The target is small ribosomal subunit protein uS10 from Campylobacter jejuni subsp. jejuni serotype O:23/36.

Target sequence: MERIRLKLKAYDHRVLDRTVAAIVEAVKRTGADIRGPIPMPTKIKRYTVLKSPHINKDSREQFEIRIHARMLDIVAATPDTVDSLTKLDLAPEVSVEVRAMGK

Starting minibinder sequence: MESLAEVTRELLSNPELTPAERKRFKRRIIAALMGEGASRKEAERIAFDIQVEYLQAAQEHKRKKKLAEQ

The two are predicted to dock like this:
């Protein structure tokens, strides 16, 4: 039984969830089973910059970046499943990592 | 006789292959593995792993192409 693990990341959770739905539909059409999506912890990065160097410490701006992630396991994946995923047209805002699992 | 390394390198160098071309590569990979003594089952398992590697490469290529168009 072949397994594939997908990890998807995006800055926009709406795009991420639409992409997950598209992947689930494509996988189900080939007869494979889905486990997930499992929401992964949102990574938050915060940055502080000074607007005017050396003039005024009270002149600060803070920036926040959120990285959303989802994990899917595809169970009983077939070559048709992989082919369907290869053809799938995904939004460029979503990063996809794919790994074959040995069970 | 084609080696597995040569066929795999050629496959992964071409991230815009058609479905027919991908099927042809799969047959070449299986033939190379069985020519080296692998059973059909072993050859198909390894070909599946290579197909998943191709999926990653093809999707990354399409993503980079779309980003460059903006």

Nothing here is measured in the laboratory: all structures and outcomes are computational predictions.

The first candidate carries p.Pro19Glu + p.Val52Ser + p.Leu67Ile. Its predicted affinity is far below that of the template, the best design so far and initially the starting sequence. In the template, binder Val52 in helix 3 sits against target Ile4, Val82, Val98, Arg99 and Ala100, binder Leu67 meets target Pro92, and binder Pro19 grazes target Lys87. The candidate cannot be placed reliably on the target. Putting a small polar serine into a largely hydrophobic patch is a plausible cause, although the three effects are not separated.

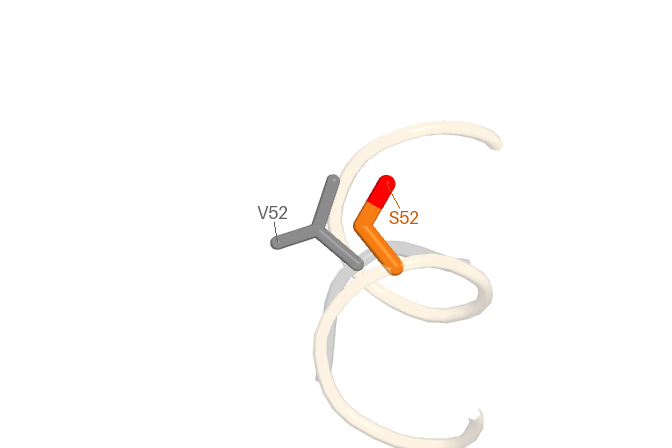
Close-up of p.Val52Ser with the old binder overlaid on the new pose, the old side chain gray and the new one orange; target residues, otherwise blue, are too distant to be drawn. The close-ups each come from a single predicted structure, whose polar contacts are dashed; some don't hold up in repeat predictions, and the text doesn't count them.

In brief, p.Gln59Tyr + p.Arg63Trp is predicted to bind far worse. In the template's helix 3, Gln59 hydrogen-bonds to the backbone of target Leu85, Thr86 and Leu88, and binder Arg63 to that of target Pro92 and Val94. No dependable binding mode emerges for the candidate. Bulky aromatic rings probably cannot reproduce the bonds made by these flexible polar side chains, but either substitution could be responsible.

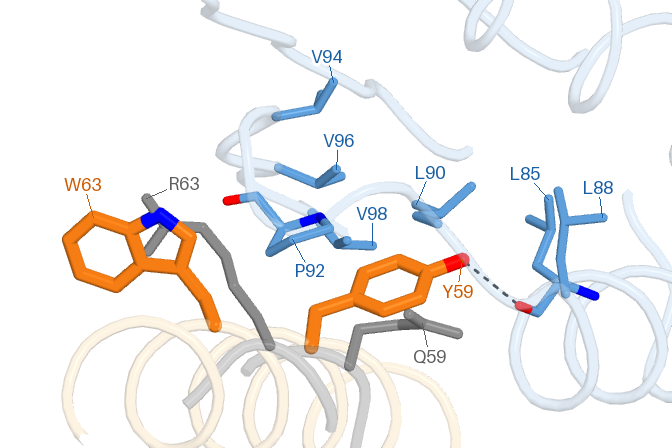
Close-up of p.Gln59Tyr + p.Arg63Trp with target residues including Leu85, Leu88, Pro92 and Val94.

Between p.Arg22Ser and the template, the predicted binding advantage goes to the template. Binder Arg22, in helix 2, forms a salt bridge with target Asp83 and rests against target Thr86. The candidate's placement is uncertain, but serine is short and uncharged, so loss of both interactions is the likely explanation.

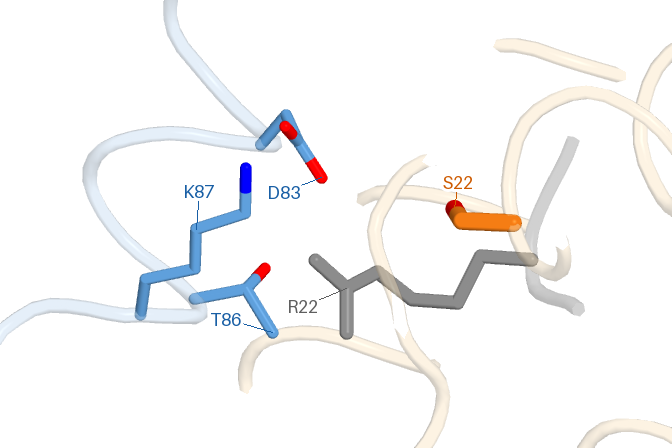
Close-up of p.Arg22Ser with target Asp83, Thr86 and Lys87.

For p.Phe48Tyr + p.Leu67Ser, computed binding is greatly weakened relative to the template. Binder Phe48, in helix 3, nestles among target Glu2, Ile4, Ala77, Thr78, Pro79 and Val82. The added hydroxyl may be hard to accommodate there, and serine at binder position 67 would offer target Pro92 less nonpolar surface. With no reliable model of this complex, both explanations remain tentative.

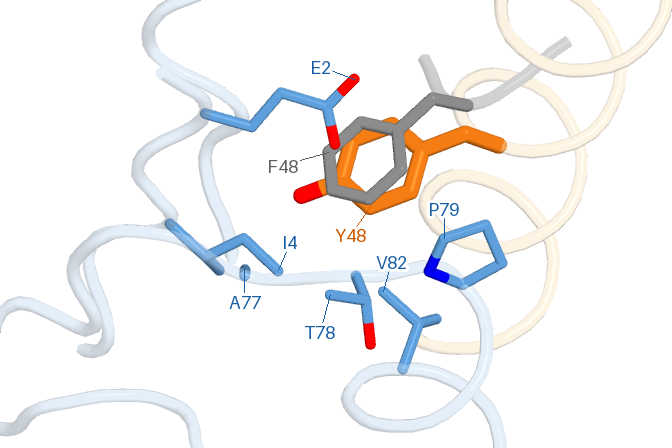
Close-up of p.Phe48Tyr with target Glu2, Ile4, Ala77, Thr78, Pro79 and Val82.

Applied to the template, p.Phe48Asn + p.Lys62Asp is expected to yield a much looser binder. The new contacts cannot be assigned with confidence. Asparagine lacks the broad nonpolar face of binder Phe48, while an aspartate side chain cannot donate the hydrogen bonds that binder Lys62, in helix 3, makes to the backbone of target Thr86 and Leu88. Either loss could contribute.

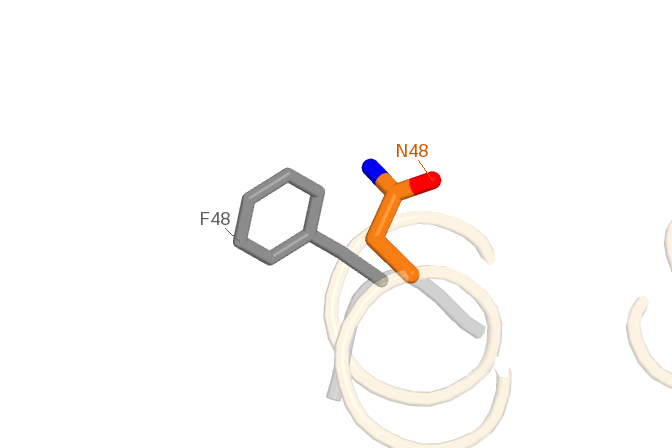
Close-up of p.Phe48Asn, with the old binder overlaid on the new pose and no target residue near enough to be drawn.

When introduced into the template, p.Phe48Lys + p.Lys66Tyr severely impairs predicted binding. Binder Lys66, late in helix 3, forms a salt bridge with target Asp89, bonds to the backbone of target Leu90 and lies against target Pro92. Tyrosine removes that positive charge, while lysine at binder position 48 brings one to a mostly nonpolar site. Both are plausible liabilities, though the candidate's position on the target is unresolved.

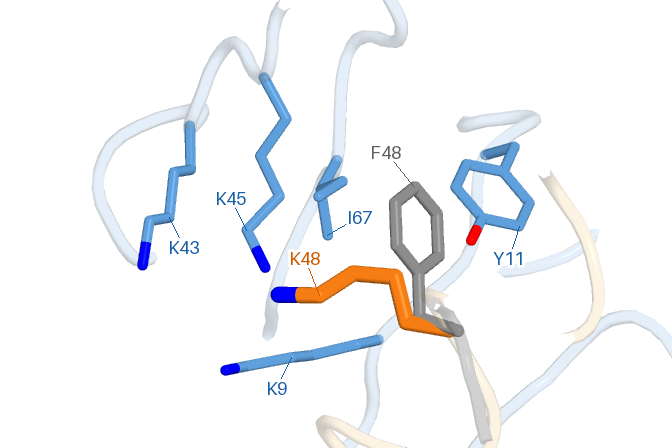
Close-up of p.Phe48Lys, with the old binder overlaid on the new pose, showing target Lys9, Tyr11, Lys43, Lys45 and Ile67.

The next candidate carries p.Gln59Leu, and its predicted affinity falls. No trustworthy arrangement of the complex is obtained. Leucine is close to glutamine in size but has no amide to bond with the backbone of target Leu85, Thr86 and Leu88. This suggests that binder position 59 needs those hydrogen bonds, consistent with the earlier candidate bearing tyrosine there.

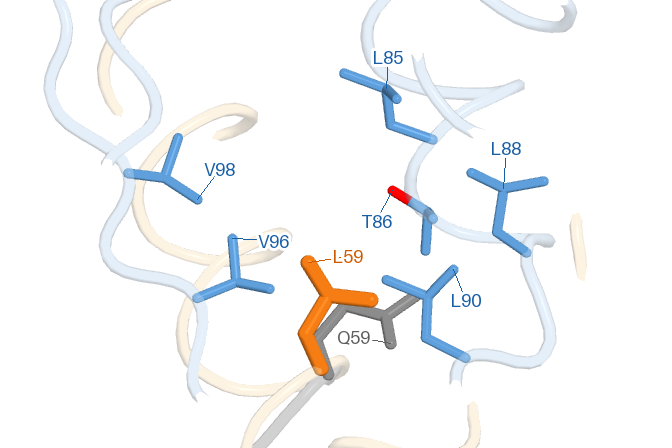
Close-up of p.Gln59Leu with target residues including Leu85, Thr86, Leu88 and Leu90.

In a word, predicted binding for p.Ala5Glu + p.Gln51Met is worse. Binder Ala5, in helix 1, has no persistent target contact, whereas binder Gln51, in helix 3, touches target Pro79 and Val82 and hydrogen-bonds to the backbone of the former. The candidate's contacts are undetermined, so the decline cannot be assigned to that bond, to methionine's shape or to an indirect effect of the glutamate.

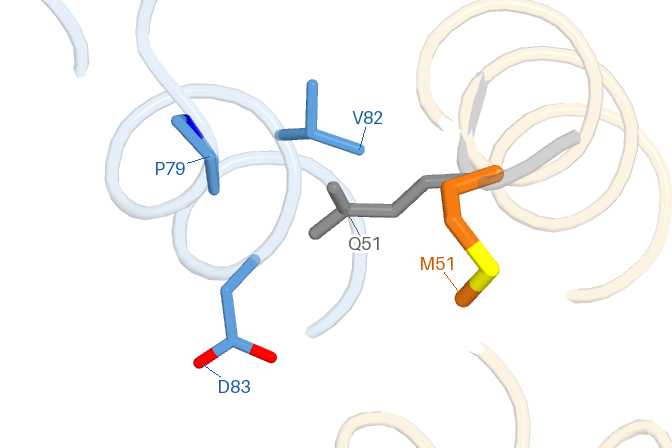
Close-up of p.Gln51Met with target Pro79, Val82 and Asp83.

Between p.Met1Gly + p.Pro19Ser and the template, a large predicted binding advantage goes to the candidate. Where binder Pro19 in helix 2 only grazes target Lys87, the new serine hydrogen-bonds to target Asp83, already the partner of binder Arg22. Binder position 1 has no lasting target contact in either form. The added bond is thus the likelier cause, although neither substitution is tested alone. Both are carried forward in the new template.

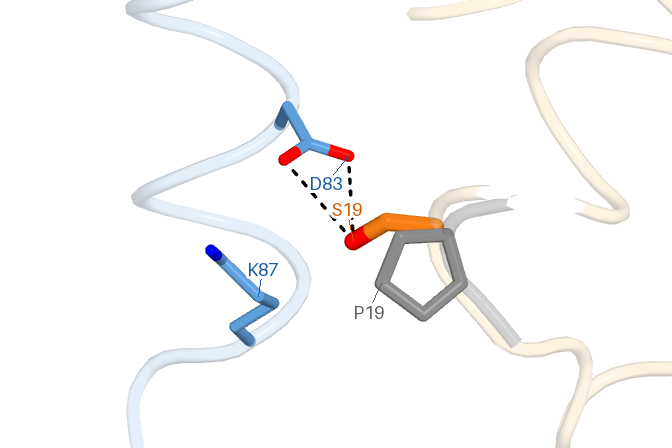
Close-up of p.Pro19Ser with target Asp83 and Lys87.

For p.Leu33Ala, computed binding is improved relative to the template. Neither leucine nor alanine at this position in binder helix 2 engages the target consistently, so the contacts do not explain the gain. A smaller side chain might alter how the binder's helices settle together. This candidate becomes the template.

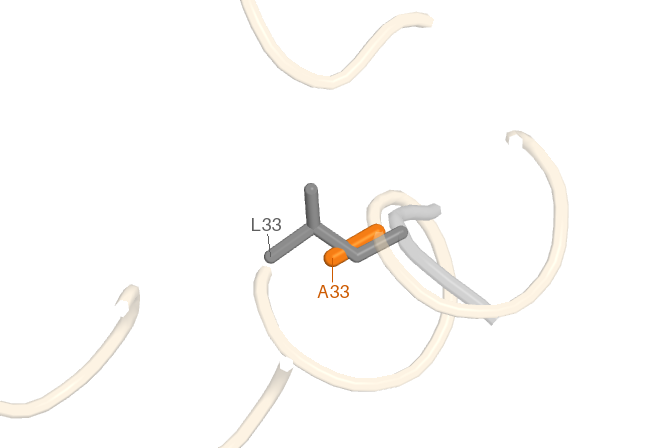
Close-up of p.Leu33Ala, with no target residue near enough to be drawn.

Applied to the template, p.Glu2Pro + p.Gln51Leu + p.Glu69Asn is expected to yield a tighter binder. Binder Leu51 gives up the glutamine's hydrogen bond and packing with target Pro79 and only brushes target Val82, while binder Phe48 loses contact with target Thr78. Binder positions 2 and 69 make no stable target contact before or after. These changes do not account for the gain, but they suggest that the bond from binder Gln51 is dispensable. All three substitutions are retained.

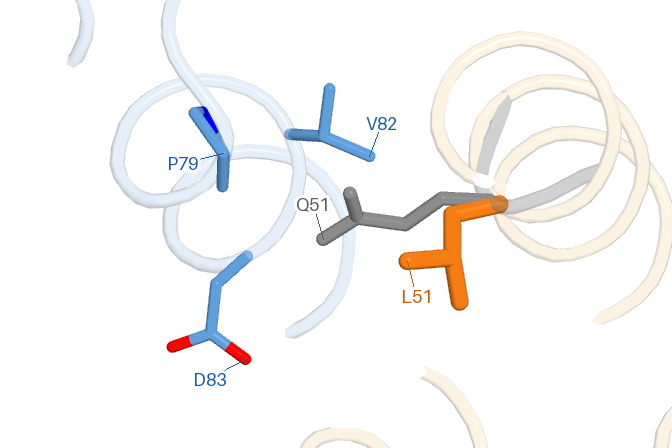
Close-up of p.Gln51Leu with target Pro79, Val82 and Asp83.

When introduced into the template, p.Pro15Leu + p.Lys26Arg + p.Ile29Leu has essentially no effect on predicted binding. In binder helix 2, Arg26 leans on target Pro79 as the lysine does, preserving a long, positively charged side chain. Binder positions 15, in a loop, and 29, in helix 2, lack sustained target contacts in both designs. The similar contacts fit the similar outcome, and the template is kept unchanged.

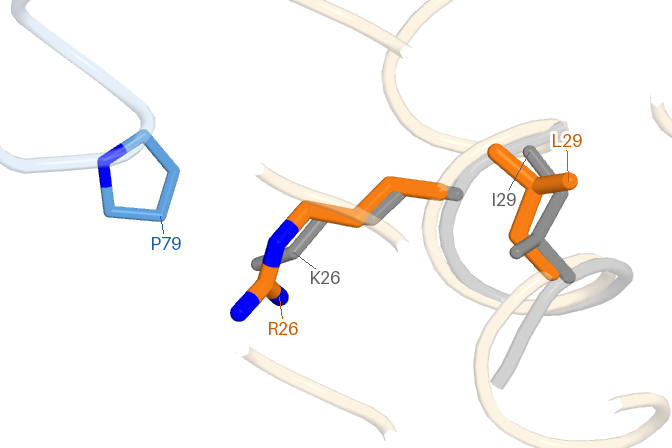
Close-up of p.Lys26Arg + p.Ile29Leu with target Pro79.

The next candidate carries p.Asp49Trp, and its predicted affinity drops sharply. Binder Asp49, in helix 3, makes only marginal contact with target Ala100. Tryptophan spreads across target Ala100, Met101 and Gly102, but binder Arg45 loses its hydrogen bond to the backbone of target Met101. The large ring may displace a polar interaction worth more than the added packing. The substitution is not retained.

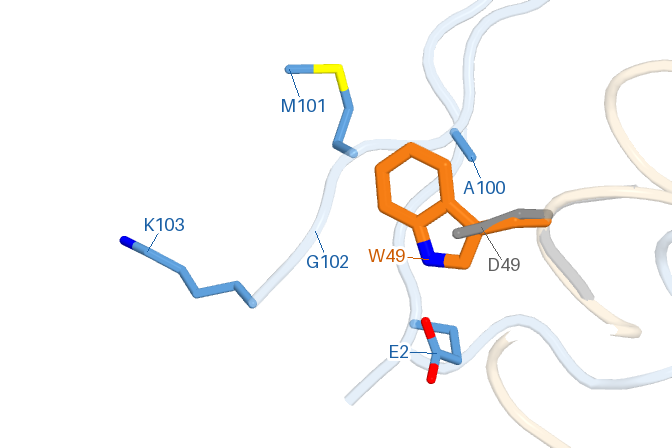
Close-up of p.Asp49Trp with target Glu2, Ala100, Met101, Gly102 and Lys103.

In brief, p.Lys26Arg + p.Glu60Asp is predicted to bind slightly better. Binder Arg26 maintains the contact with target Pro79. In helix 3, binder Asp60 lightly touches target Val96, whereas the glutamate has no regular target partner, and binder Arg63 gains packing against target Val94. Because the earlier candidate containing Arg26 is neutral, the shorter acidic side chain may be responsible, but neither substitution is isolated. Both are carried forward.

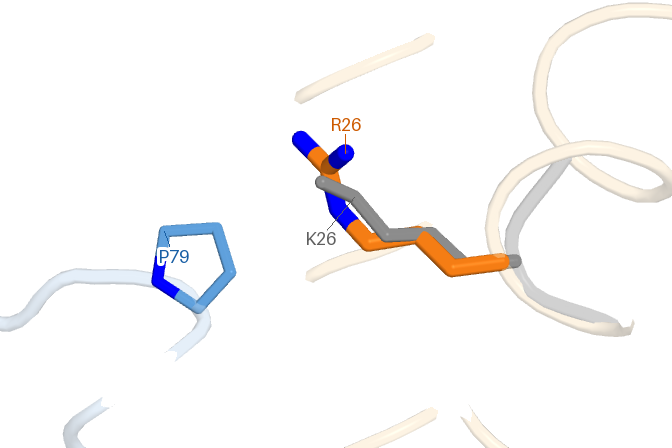
Close-up of p.Lys26Arg with target Pro79.

The best design overall combines p.Met1Gly + p.Glu2Pro + p.Pro19Ser + p.Lys26Arg + p.Leu33Ala + p.Gln51Leu + p.Glu60Asp + p.Glu69Asn. Its interface is modelled with confidence, and its predicted binding is far better than that of the starting design.

Final sequence: GPSLAEVTRELLSNPELTSAERKRFRRRIIAAAMGEGASRKEAERIAFDILVEYLQAAQDHKRKKKLANQ

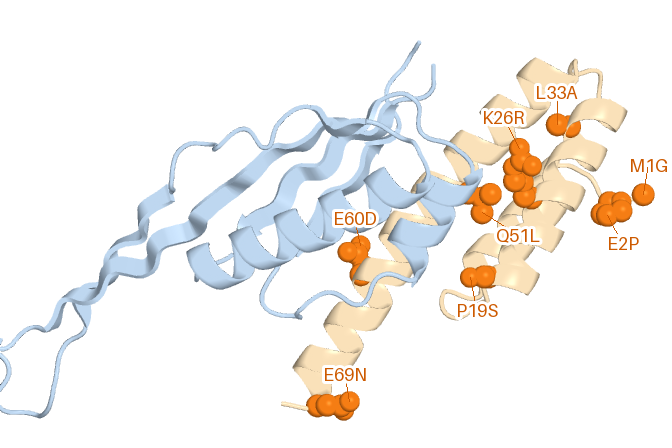
The whole final complex, with the target pale blue, the binder pale orange and side chains that differ from the start as orange spheres.

The predictions favor a binder whose helix 3 presents a hydrophobic core, made of Phe48, Val52 and Leu55, to the target surface around Ile4, Val82, Val98 and Ala100. They also favor flanking hydrogen-bond donors long enough to reach the target's backbone, supplied by binder Arg45, Gln56, Gln59, Lys62, Arg63 and Lys66. Of these donors, only Gln59 is tested alone. Positive charges at binder positions 22, 45 and 66 pair with target Asp83, Glu2 and Asp89, respectively, and a small hydroxyl side chain at binder position 19 also engages target Asp83.

The predictions disfavor candidates that put polar or charged groups at binder positions 48 or 52, exchange the donors for aromatic, aliphatic or acidic residues, shorten Arg22 to serine or place tryptophan at position 49. Much of this evidence comes from combined substitutions, and more contact does not by itself mean better predicted binding.